# Tuning a nanobody against a MarR family regulator

The target is a MarR family transcriptional regulator from Hylemonella gracilis.

Target sequence: MPPAEQAFELIHAIMHLHRAQQLRGLPEGPSELSHMEGKALGFIARHPGATQSELVTRSRRDKAQIARLIGHLRERGLIETQVDAQDRRSQRLQLSAAGQRLHETQQERWRKLARQGMASLSAEENRLLVALLQKVEQSLREDADTGNA

Starting nanobody, numbered sequentially along its chain: QVQLQESGGGLVQAGGSLRLSCAASGRTFSIYAYGWFRQAPGKEREFVATIDRDDDYTYYTDSVKGRFTISRDNAKNTVYLQMNSLKPDDTAVYYCAALVSLFGNRRRPDNYAYWGQGTQVTVSS

Modelled complex:
């Protein structure tokens, strides 16, 4: 098998293993985050003050699904909402203190799993891997922009 | 590694328009999210706008929503900030920045590793 094809097969296998590790680390019970709740908290953490309408647009999910998700996160005390002054049918979203702490805990767990998965590589090997992966990502993004020709 | 250079600043009357450009050098332009920040004299650097890497999601501070538009042109390795209906309160040095943290708060300057030198925008009343 050519090295380039082998590299892509390994990338797929690694991402599958990484996702399985993330799922095994999730606690059970109603106090824990579902996959969609985690994605929503991440979006809000990156974009404090973003509106519920912006989350609907970005997620490509219907408004009713997003409304239920936001309601559940608010009910759990993980987000705060305010009526958007420019669109009273939409809400501005930010993490509560509890939501911020939970998000940070999840991010630290994810970073720890990544460090463990890379533990066999030296610091120099890790830097090289990052540079190589960035080249591949850039090439794929350029192809997506122009390669439908 | 990306190097950023802003241009397009200047003096403009209130109500006028300017378009800022941020030229990025390097082959990795499209893998970063980009932001515009501004700093008025005596104030801390504040977030203006960001454009995400994956879906070109744009996000703005409230005071510029509806007036400013961030965009990018991957073919030209350039990020833009179209500024319309300018107000004297928009007077500042405007900085382009590239986001290193894939998961970090886009409003925080410390999540951005690469910065341009800034371009002055002055809006007279």
């Amino acid at each position: 098998m050519p090295p380039a094809e082998q590299a892509f097969e390994l990338i797929h296998a690694i991402m599958h293993l990484h996702r399985a590790q993330q799922l095994r680390g999730l606690p059970e019970g109603p106090s824990e985050l579902s996959h969609m709740e985690g994605k929503a908290l991440g979006f809000i953490a990156r974009h404090p003050g973003a509106t519920q309408s912006e989350l609907v647009t970005r997620s490509r999910r219907d408004k009713a699904q997003i409304a239920r998700l936001i309601g559940h996160l608010r009910e759990r005390g993980l987000i705060e909402t305010q009526v958007d002054a420019q669109d009273r049918r939409s809400q501005r979203l930010q993490l509560s203190a509890a939501g911020q702490r939970l998000h940070e805990t999840q991010q630290e767990r994810w970073r720890k799993l990544a460090r463990q998965g890379m533990a066999s590589l030296s610091a120099e090997e890790n830097r090289l891997l990052v540079a190589l992966l960035q080249k591949v990502e850039q090439s794929l993004r350029e192809d997506a922009d122009t390669g439908n020709a | 590694q990306v190097q950023l250079q802003e241009s397009g600043g200047g003096l403009v009357q209130a109500g006028g328009s300017l378009r800022l450009s941020c030229a990025a050098s390097g082959r990795t332009f499209s893998i970063y999210a980009y932001g515009w920040f501004r700093q008025a004299p005596g104030k801390e650097r504040e977030f203006v706008a960001t454009i995400d890497r994956d879906d070109d999601y744009t996000y703005y501070t409230d005071s510029v929503k509806g007036r400013f538009t961030i965009s990018r042109d991957n073919a030209k390795n350039t990020v833009y900030l179209q500024m319309n209906s300018l107000k004297p309160d928009d007077t500042a040095v405007y900085y382009c920045a590239a986001l290193v943290s894939l998961f970090g708060n886009r409003r925080r300057p410390d999540n951005y590793a690469y910065w341009g030198q800034g371009t002055q925008v002055t809006v007279s009343s």

All structures and binding effects here come from computation, not experiment.

## Arg27→Leu

Arg27→Leu is predicted to enhance the binder's affinity. In CDR1, arginine only grazes target Gln138, and leucine only grazes target Gln134. Nearby, binder Thr28 settles against Gln134, while binder Ser30 loses its hydrogen bonds to Gln138 and its packing against target Arg141. The benefit may come from a shift of the loop, though the contacts do not clearly explain it. This candidate becomes the baseline, the best design so far, on which further changes are made.

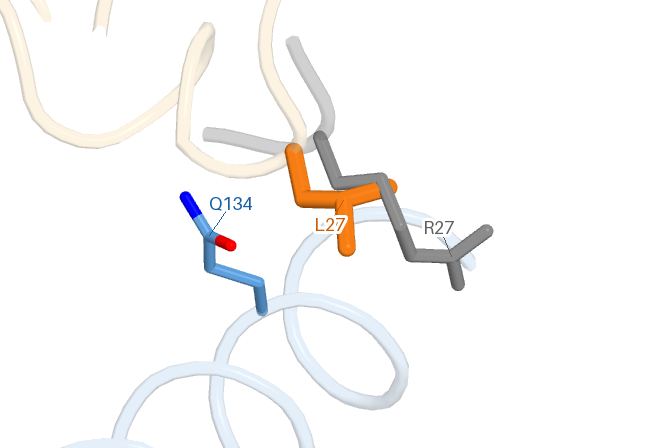
Arg27→Leu near target Gln134, with the old binder laid onto the new pose, the old side chain gray, the new one orange and the target's residues blue. Dashes in these pictures mark polar contacts in a single prediction; the text follows the consensus of the predictions, so the two can differ.

## Arg106→Asp

Arg106→Asp on the binder: predicted binding is sharply down against the baseline. This CDR3 arginine lies against target Arg46 and His47 and makes a backbone-to-backbone hydrogen bond with Arg46. Aspartate might seem a better partner for a positive residue, yet the candidate has no reliable modelled placement. The long side chain's packing probably matters more than the charge repulsion. Arg106 stays.

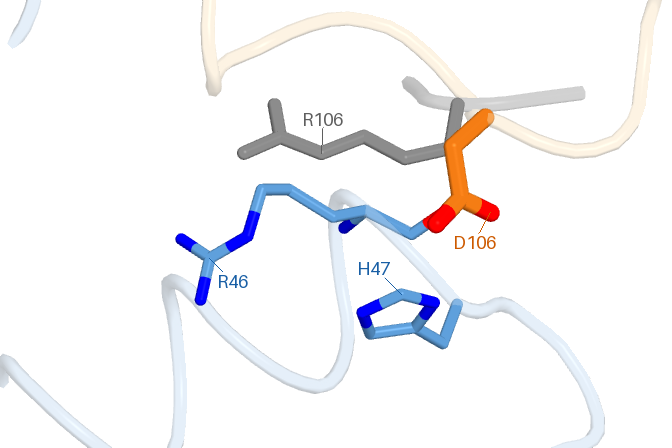
Arg106→Asp beside target Arg46 and His47.

## Phe103→Trp

Applied to the baseline, Phe103→Trp is predicted to disfavor binding. The CDR3 phenylalanine rests against target His103, Gln107 and Trp110. Tryptophan keeps those partners and reaches target Arg111, while binder Tyr57 gains a hydrogen bond to target Glu54. These added contacts do not explain the setback, and the change is dropped.

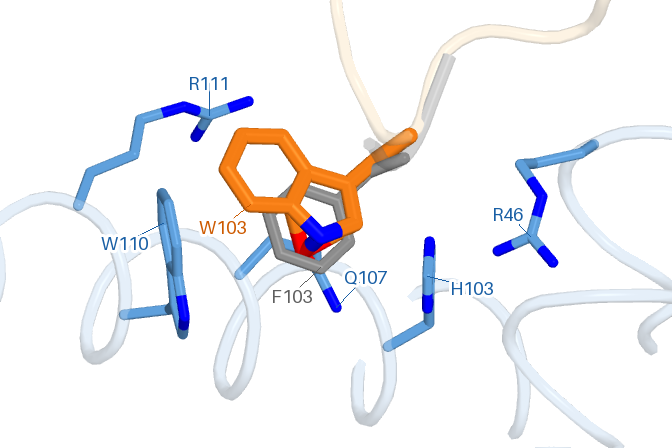
Phe103→Trp among target Arg46, His103, Gln107, Trp110 and Arg111.

## Asp52→Lys

In the modelled complex, Asp52→Lys is a strongly affinity-reducing change. The CDR2 aspartate hydrogen-bonds to target His47; with lysine, no dependable binding geometry emerges. Lysine cannot accept a hydrogen bond, and its positive charge plausibly suits poorly a surface carrying target Arg46 and Arg58. The baseline stands.

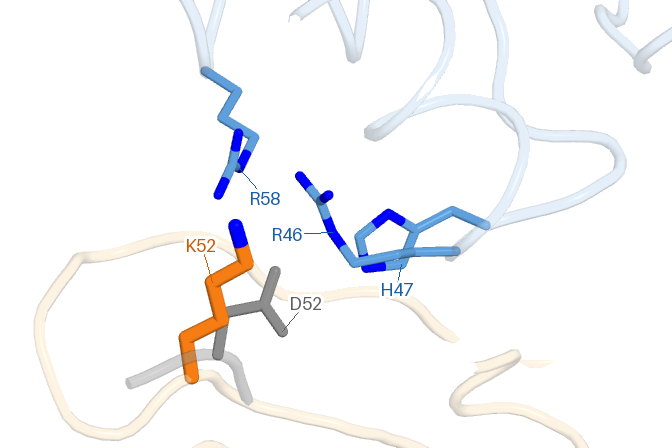
Asp52→Lys, laid onto the earlier design's pose, with target Arg46, His47 and Arg58.

## Ser30→His + Thr50→Asn + Phe103→Val

With Ser30→His + Thr50→Asn + Phe103→Val, computed binding falls far below the baseline. Neither Ser30 in CDR1 nor Thr50 in CDR2 has a steady target contact beforehand, whereas Phe103 meets target His103, Gln107 and Trp110. The candidate cannot be placed with confidence and is discarded. Losing the aromatic ring is a possible cause, but the other changes could also disturb the loops.

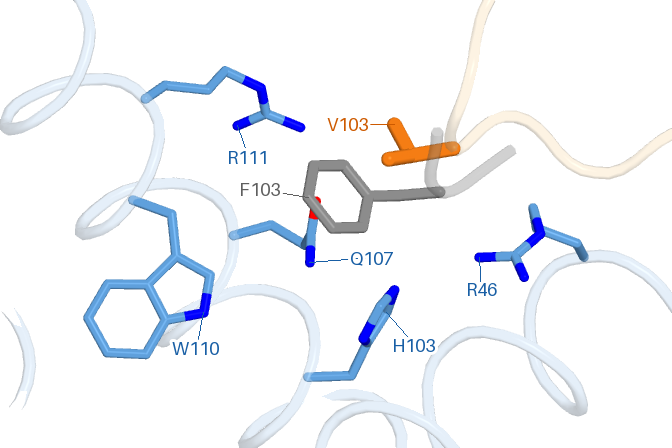
Phe103→Val with target Arg46, His103, Gln107, Trp110 and Arg111.

## Asp52→Glu + Tyr57→Phe

Applied together, Asp52→Glu + Tyr57→Phe are expected to favor binding. Both CDR2 changes are conservative. Glutamate keeps the negative charge and the hydrogen bond to target His47, and phenylalanine sits against target Phe43, His47, Glu54 and Arg58 just as tyrosine does. Binder Asp54 also loses a close approach to the like-charged target Glu137. Eased repulsion or a better fit may contribute, but neither change can be credited alone. Both enter the baseline.

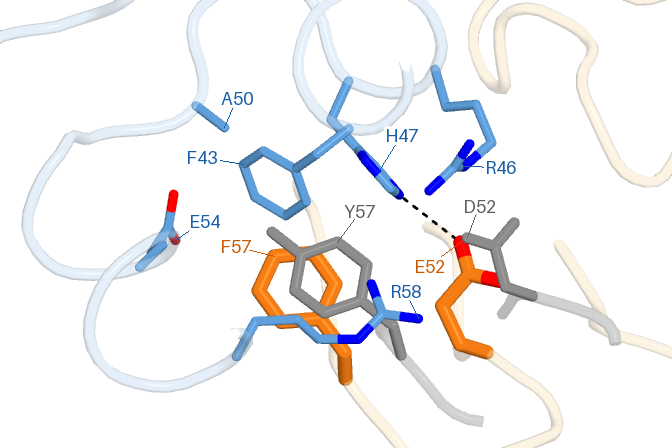
Asp52→Glu + Tyr57→Phe with target Phe43, His47, Glu54 and Arg58.

## Ile31→Ser

Ile31→Ser is modelled as an affinity-enhancing change. The CDR1 isoleucine lies across target Gln134, Glu137 and Gln138, while serine retains only Gln134. This stretch of helix is polar, so a small polar side chain may suit it better than a bulky hydrophobic one, even with less contact. Ser31 is carried forward.

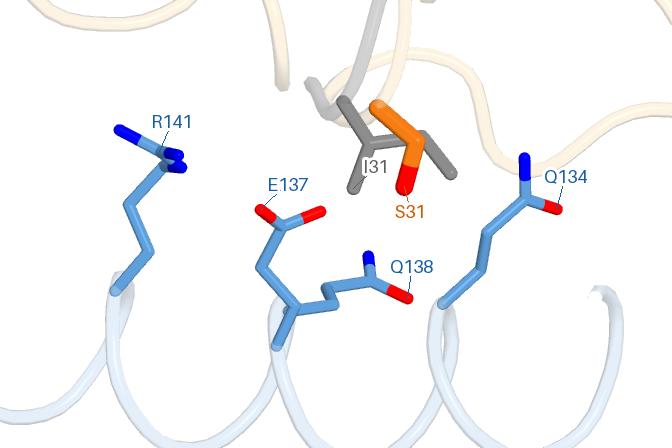
Ile31→Ser facing target Gln134, Glu137, Gln138 and Arg141.

## Phe103→Trp on the updated baseline

Phe103→Trp on the current binder: predicted binding is about flat. By now the phenylalanine only brushes target Arg46 and Gln107. Tryptophan extends to target His103 and Trp110 as well, but all its contacts are slight, and it is not kept. The same change was unfavorable earlier, which suggests that its effect depends on the rest of the binder.

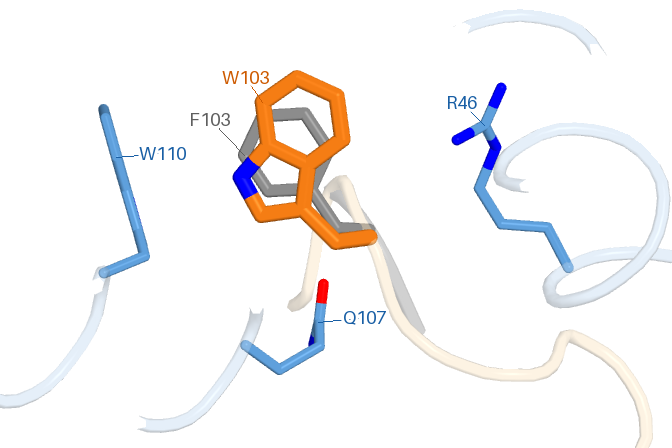
Phe103→Trp near target Arg46, Gln107 and Trp110.

## Leu102→Lys

Applied to the baseline, Leu102→Lys is computed to be roughly binding-neutral. This CDR3 position trades a faint touch on target Arg46 for packing against target Trp110. Binder Thr28 and Phe103 gain packing with target Gln134 and Gln107, respectively. Binder Ser31 gains a hydrogen bond to target Glu137, while binder Tyr32 loses its bond to Gln134. The gains and losses may cancel, and the baseline is unchanged.

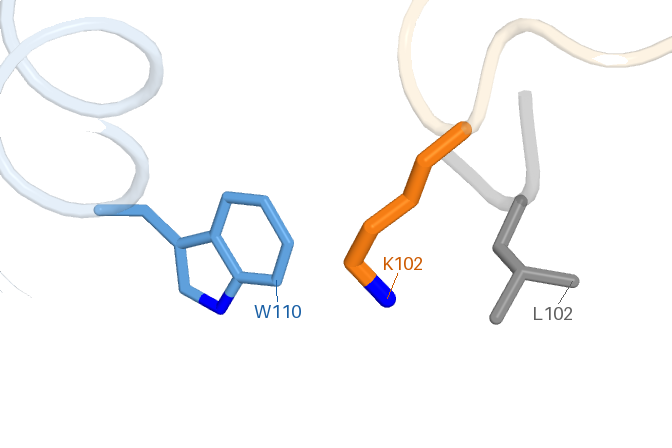
Leu102→Lys beside target Trp110.

## Asp54→Asn + Asp55→Asn + Phe57→Leu

The CDR2 variant Asp54→Asn + Asp55→Asn + Phe57→Leu is predicted to reduce affinity greatly. At position 54, a salt bridge to target Arg141 becomes a hydrogen bond. Position 55 loses its salt bridge to target Arg58 and hardly reaches that residue. Leu57 still meets Arg58 but gives up target Phe43, His47 and Glu54. Elsewhere, binder Arg106 gains packing with His47, and binder Tyr59 loses it with target Pro48. Charge pairing and aromatic contact go together here, so their costs cannot be separated. The candidate is set aside.

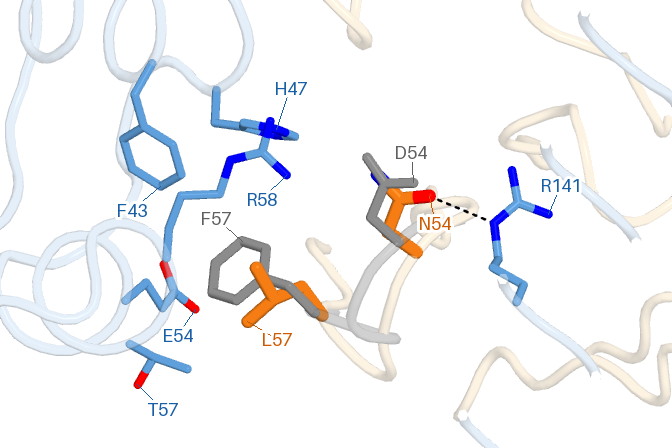
Asp54→Asn + Phe57→Leu with target Phe43, His47, Glu54, Arg58 and Arg141.

## Ser30→Asn

Ser30→Asn leaves modelled binding about level with the baseline. The CDR1 serine skims target Gln138 and Arg141, and asparagine skims only Gln138. Exchanging small polar residues at such a loose contact appears to matter little. Ser30 stays.

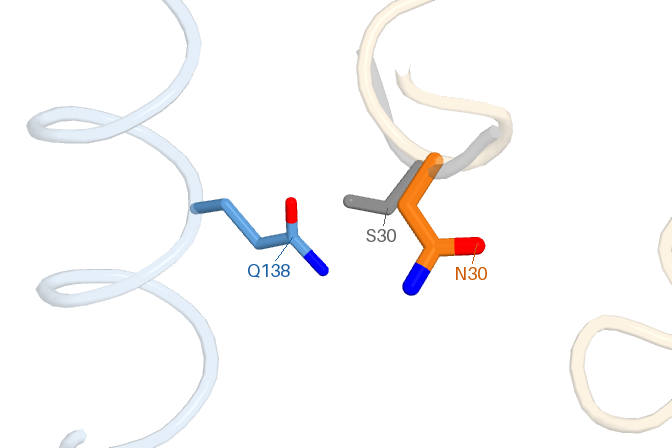
Ser30→Asn near target Gln138.

## Glu52→Tyr + Thr58→His + Tyr59→Val

Applied to the baseline, Glu52→Tyr + Thr58→His + Tyr59→Val is expected to disfavor binding strongly. In CDR2, Glu52 hydrogen-bonds to target His47, and Thr58 lightly touches target Glu54. Tyr59 covers target His47, Pro48 and Ala50 and hydrogen-bonds to the Pro48 backbone. The candidate yields no trustworthy pose and is dropped. Disrupting both the acid and the ring next to His47 is a plausible cause, though no change is isolated.

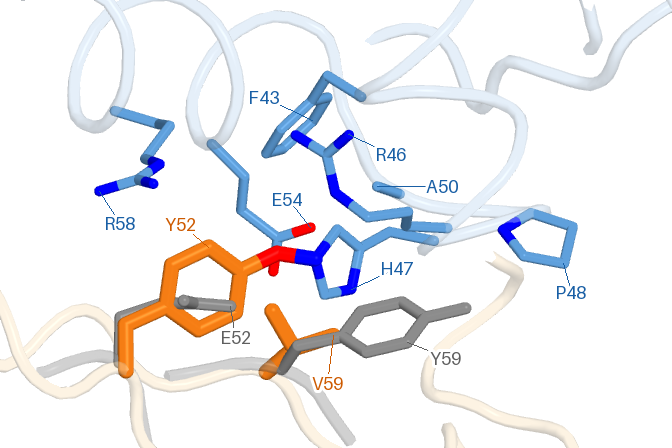
Glu52→Tyr + Tyr59→Val around target His47, Pro48, Ala50 and Glu54.

## Asp54→Trp

In the predicted complex, Asp54→Trp is an approximately affinity-neutral change. The CDR2 aspartate's salt bridge with target Arg141 gives way to tryptophan packing against the same residue. Aromatic rings often lie favorably against arginine, so one interaction may substitute for the other. The baseline keeps Asp54.

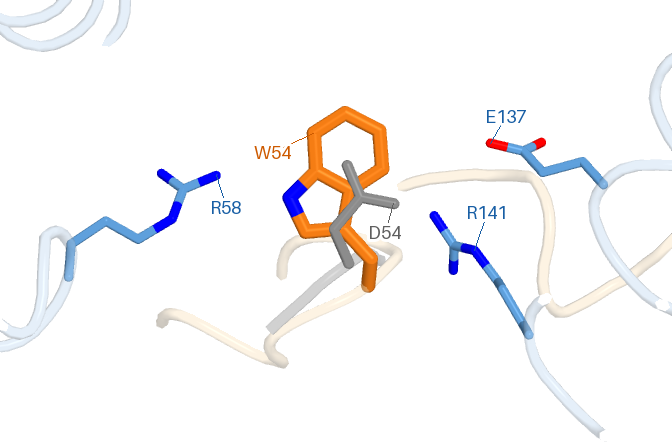
Asp54→Trp with target Arg58, Glu137 and Arg141.

## Tyr59→Ala + Asn105→Asp

Tyr59→Ala + Asn105→Asp on the binder: computed binding is down against the baseline. Alanine keeps only a trace of contact with target His47, losing the packing with target Pro48 and Ala50 and the hydrogen bond to the Pro48 backbone. In CDR3, Asp105 rests on Pro48 as asparagine does. Binder Glu52 and Arg106 gain packing with His47, and binder Phe103 with target Gln107. The missing tyrosine seems the likelier cause, although the new charge may contribute. Neither change is kept.

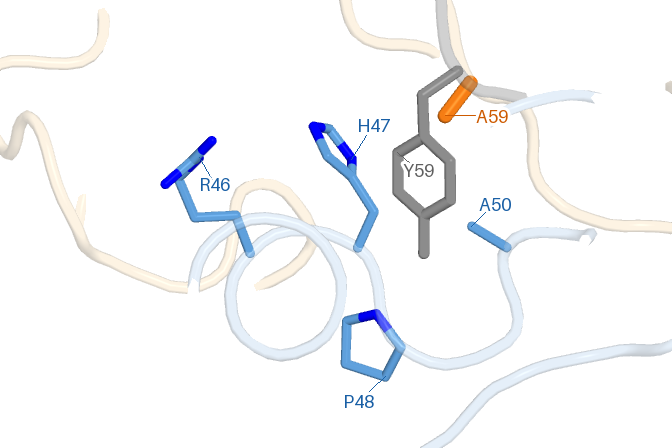
Tyr59→Ala beside target Arg46, His47, Pro48 and Ala50.

## Leu99→Ile + Leu102→Lys + Phe103→Trp

Applied to CDR3 of the baseline, Leu99→Ile + Leu102→Lys + Phe103→Trp is predicted to favor binding. Position 99 has no lasting target contact before or after. Lys102 turns a glancing contact with target Arg46 into a backbone hydrogen bond. Trp103, replacing a loosely held phenylalanine, nestles against target His103, Gln106, Gln107 and Trp110 and makes a backbone hydrogen bond to His103.

Binder Thr28 and Ser31 also gain hydrogen bonds to target Gln134 and Glu137, respectively, while binder Tyr32 loses its bond to Gln134 and binder Tyr59 leaves target Ala50. Lys102 and Trp103 are each neutral alone on this baseline, so they may cooperate, or Ile99 may reshape the loop. All three changes enter the baseline.

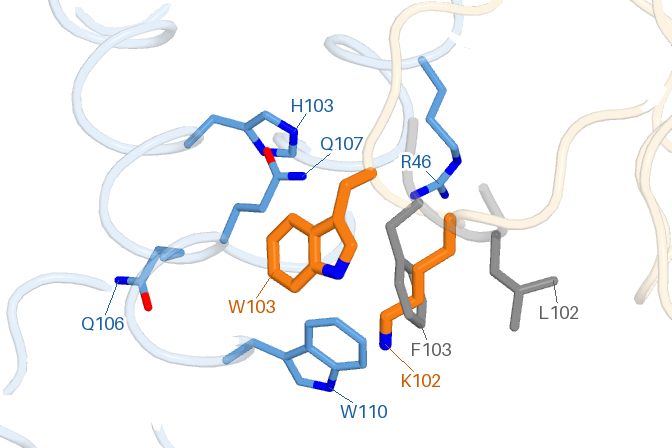
Leu102→Lys + Phe103→Trp with target Arg46, His103, Gln106, Gln107 and Trp110.

## Ser31→Val + Asp55→Met + Phe57→Leu

Ser31→Val + Asp55→Met + Phe57→Leu is modelled as a strongly affinity-reducing combination. In CDR1, Val31 loses serine's contacts with target Gln134 and Glu137, and binder Thr28 also lets go of Gln134. In CDR2, Met55 loses the salt bridge and packing with target Arg58, while Leu57 again keeps only Arg58. New contacts from binder Tyr59, Arg106 and Arg107 apparently cannot make up for the lost polar pairings and ring. The baseline stands.

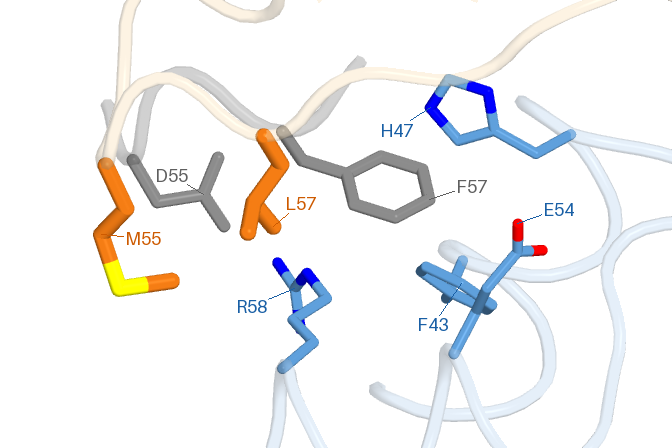
Asp55→Met + Phe57→Leu with target Phe43, His47, Glu54 and Arg58.

## Phe57→Ala

With Phe57→Ala, predicted binding is far down against the baseline. The CDR2 ring spans target Phe43, His47, Glu54 and Arg58, whereas alanine scarcely reaches Arg58. Binder Tyr59 seems to slide toward the vacancy, meeting Phe43 and Glu54 but losing its hold on target Pro48. This single change shows that the side chain matters in its own right, and suggests that Phe57→Leu contributes to the earlier losses. Phe57 stays.

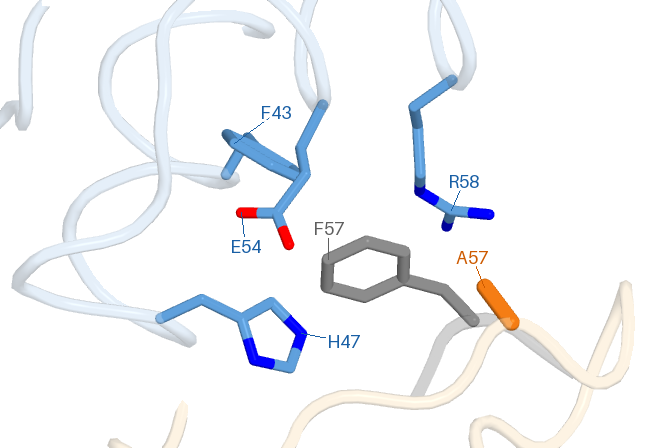
Phe57→Ala facing target Phe43, His47, Glu54 and Arg58.

## Ser30→Ala + Asp54→Asn + Tyr59→Ser

Applied to the baseline, Ser30→Ala + Asp54→Asn + Tyr59→Ser is computed to disfavor binding. In CDR1, Ala30 turns faint contacts with target Gln138 and Arg141 into packing and backbone hydrogen bonds. Binder Glu52 gains a salt bridge to target Arg46, and framework Asn74 bonds to target Gln138 and Asp145. In CDR2, however, Asn54 trades the Arg141 salt bridge for a hydrogen bond, and Ser59 loses target Pro48 and only grazes target His47. These losses seem to outweigh the gains, and the candidate is not kept.

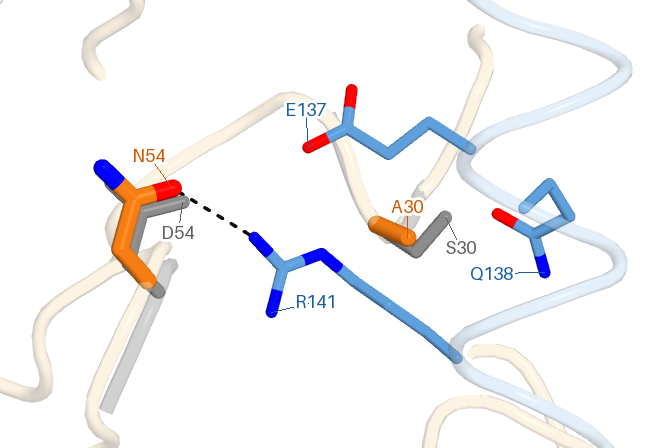
Ser30→Ala + Asp54→Asn near target Glu137, Gln138 and Arg141.

## The final design

The best design carries Arg27→Leu + Ile31→Ser + Asp52→Glu + Tyr57→Phe + Leu99→Ile + Leu102→Lys + Phe103→Trp. It is predicted to bind far better than the starting nanobody, and its interface is modelled with confidence.

Final sequence: QVQLQESGGGLVQAGGSLRLSCAASGLTFSSYAYGWFRQAPGKEREFVATIERDDDFTYYTDSVKGRFTISRDNAKNTVYLQMNSLKPDDTAVYYCAAIVSKWGNRRRPDNYAYWGQGTQVTVSS

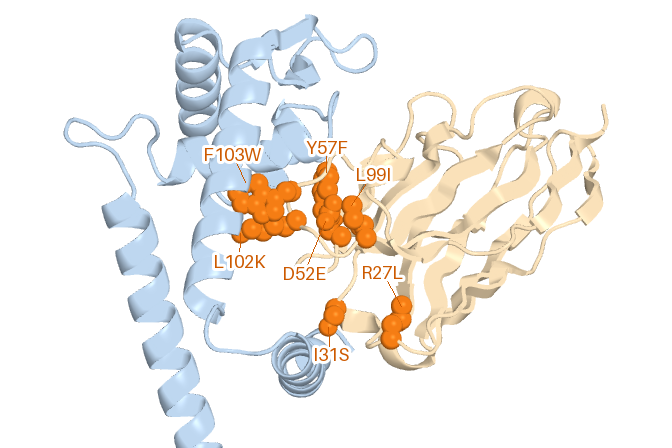
The whole final complex, with the target pale blue, the binder pale orange and the side chains that differ from the start as orange spheres.

## What this target wants from a binder

The predictions favor a CDR2 that combines aromatic rings with acids. The clearest requirement is at binder position 57, where phenylalanine covers target Phe43, His47, Glu54 and Arg58. Position 52 favors an acid that can hydrogen-bond to target His47. Binder Tyr59 against target Pro48 and binder Asp55 against target Arg58 also look worth keeping, although they are replaced only alongside other changes. Position 54 is more tolerant, meeting target Arg141 with either aspartate or tryptophan.

In CDR3, the predictions favor Arg106 against target Arg46 despite the shared charge. They favor Trp103 against the target helix from His103 to Trp110 only in company with Ile99 and Lys102. In CDR1, they prefer leucine to arginine at 27 and a small polar residue at 31, facing target Gln134 and Glu137, while position 30 accepts serine or asparagine.

The changes to avoid are charge reversals at binder positions 52 and 106, smaller non-aromatic residues at 57 and probably 59, and probably loss of the acid at 55. Extra contacts alone do not ensure better predicted binding, so each change is best judged in the design that will carry it.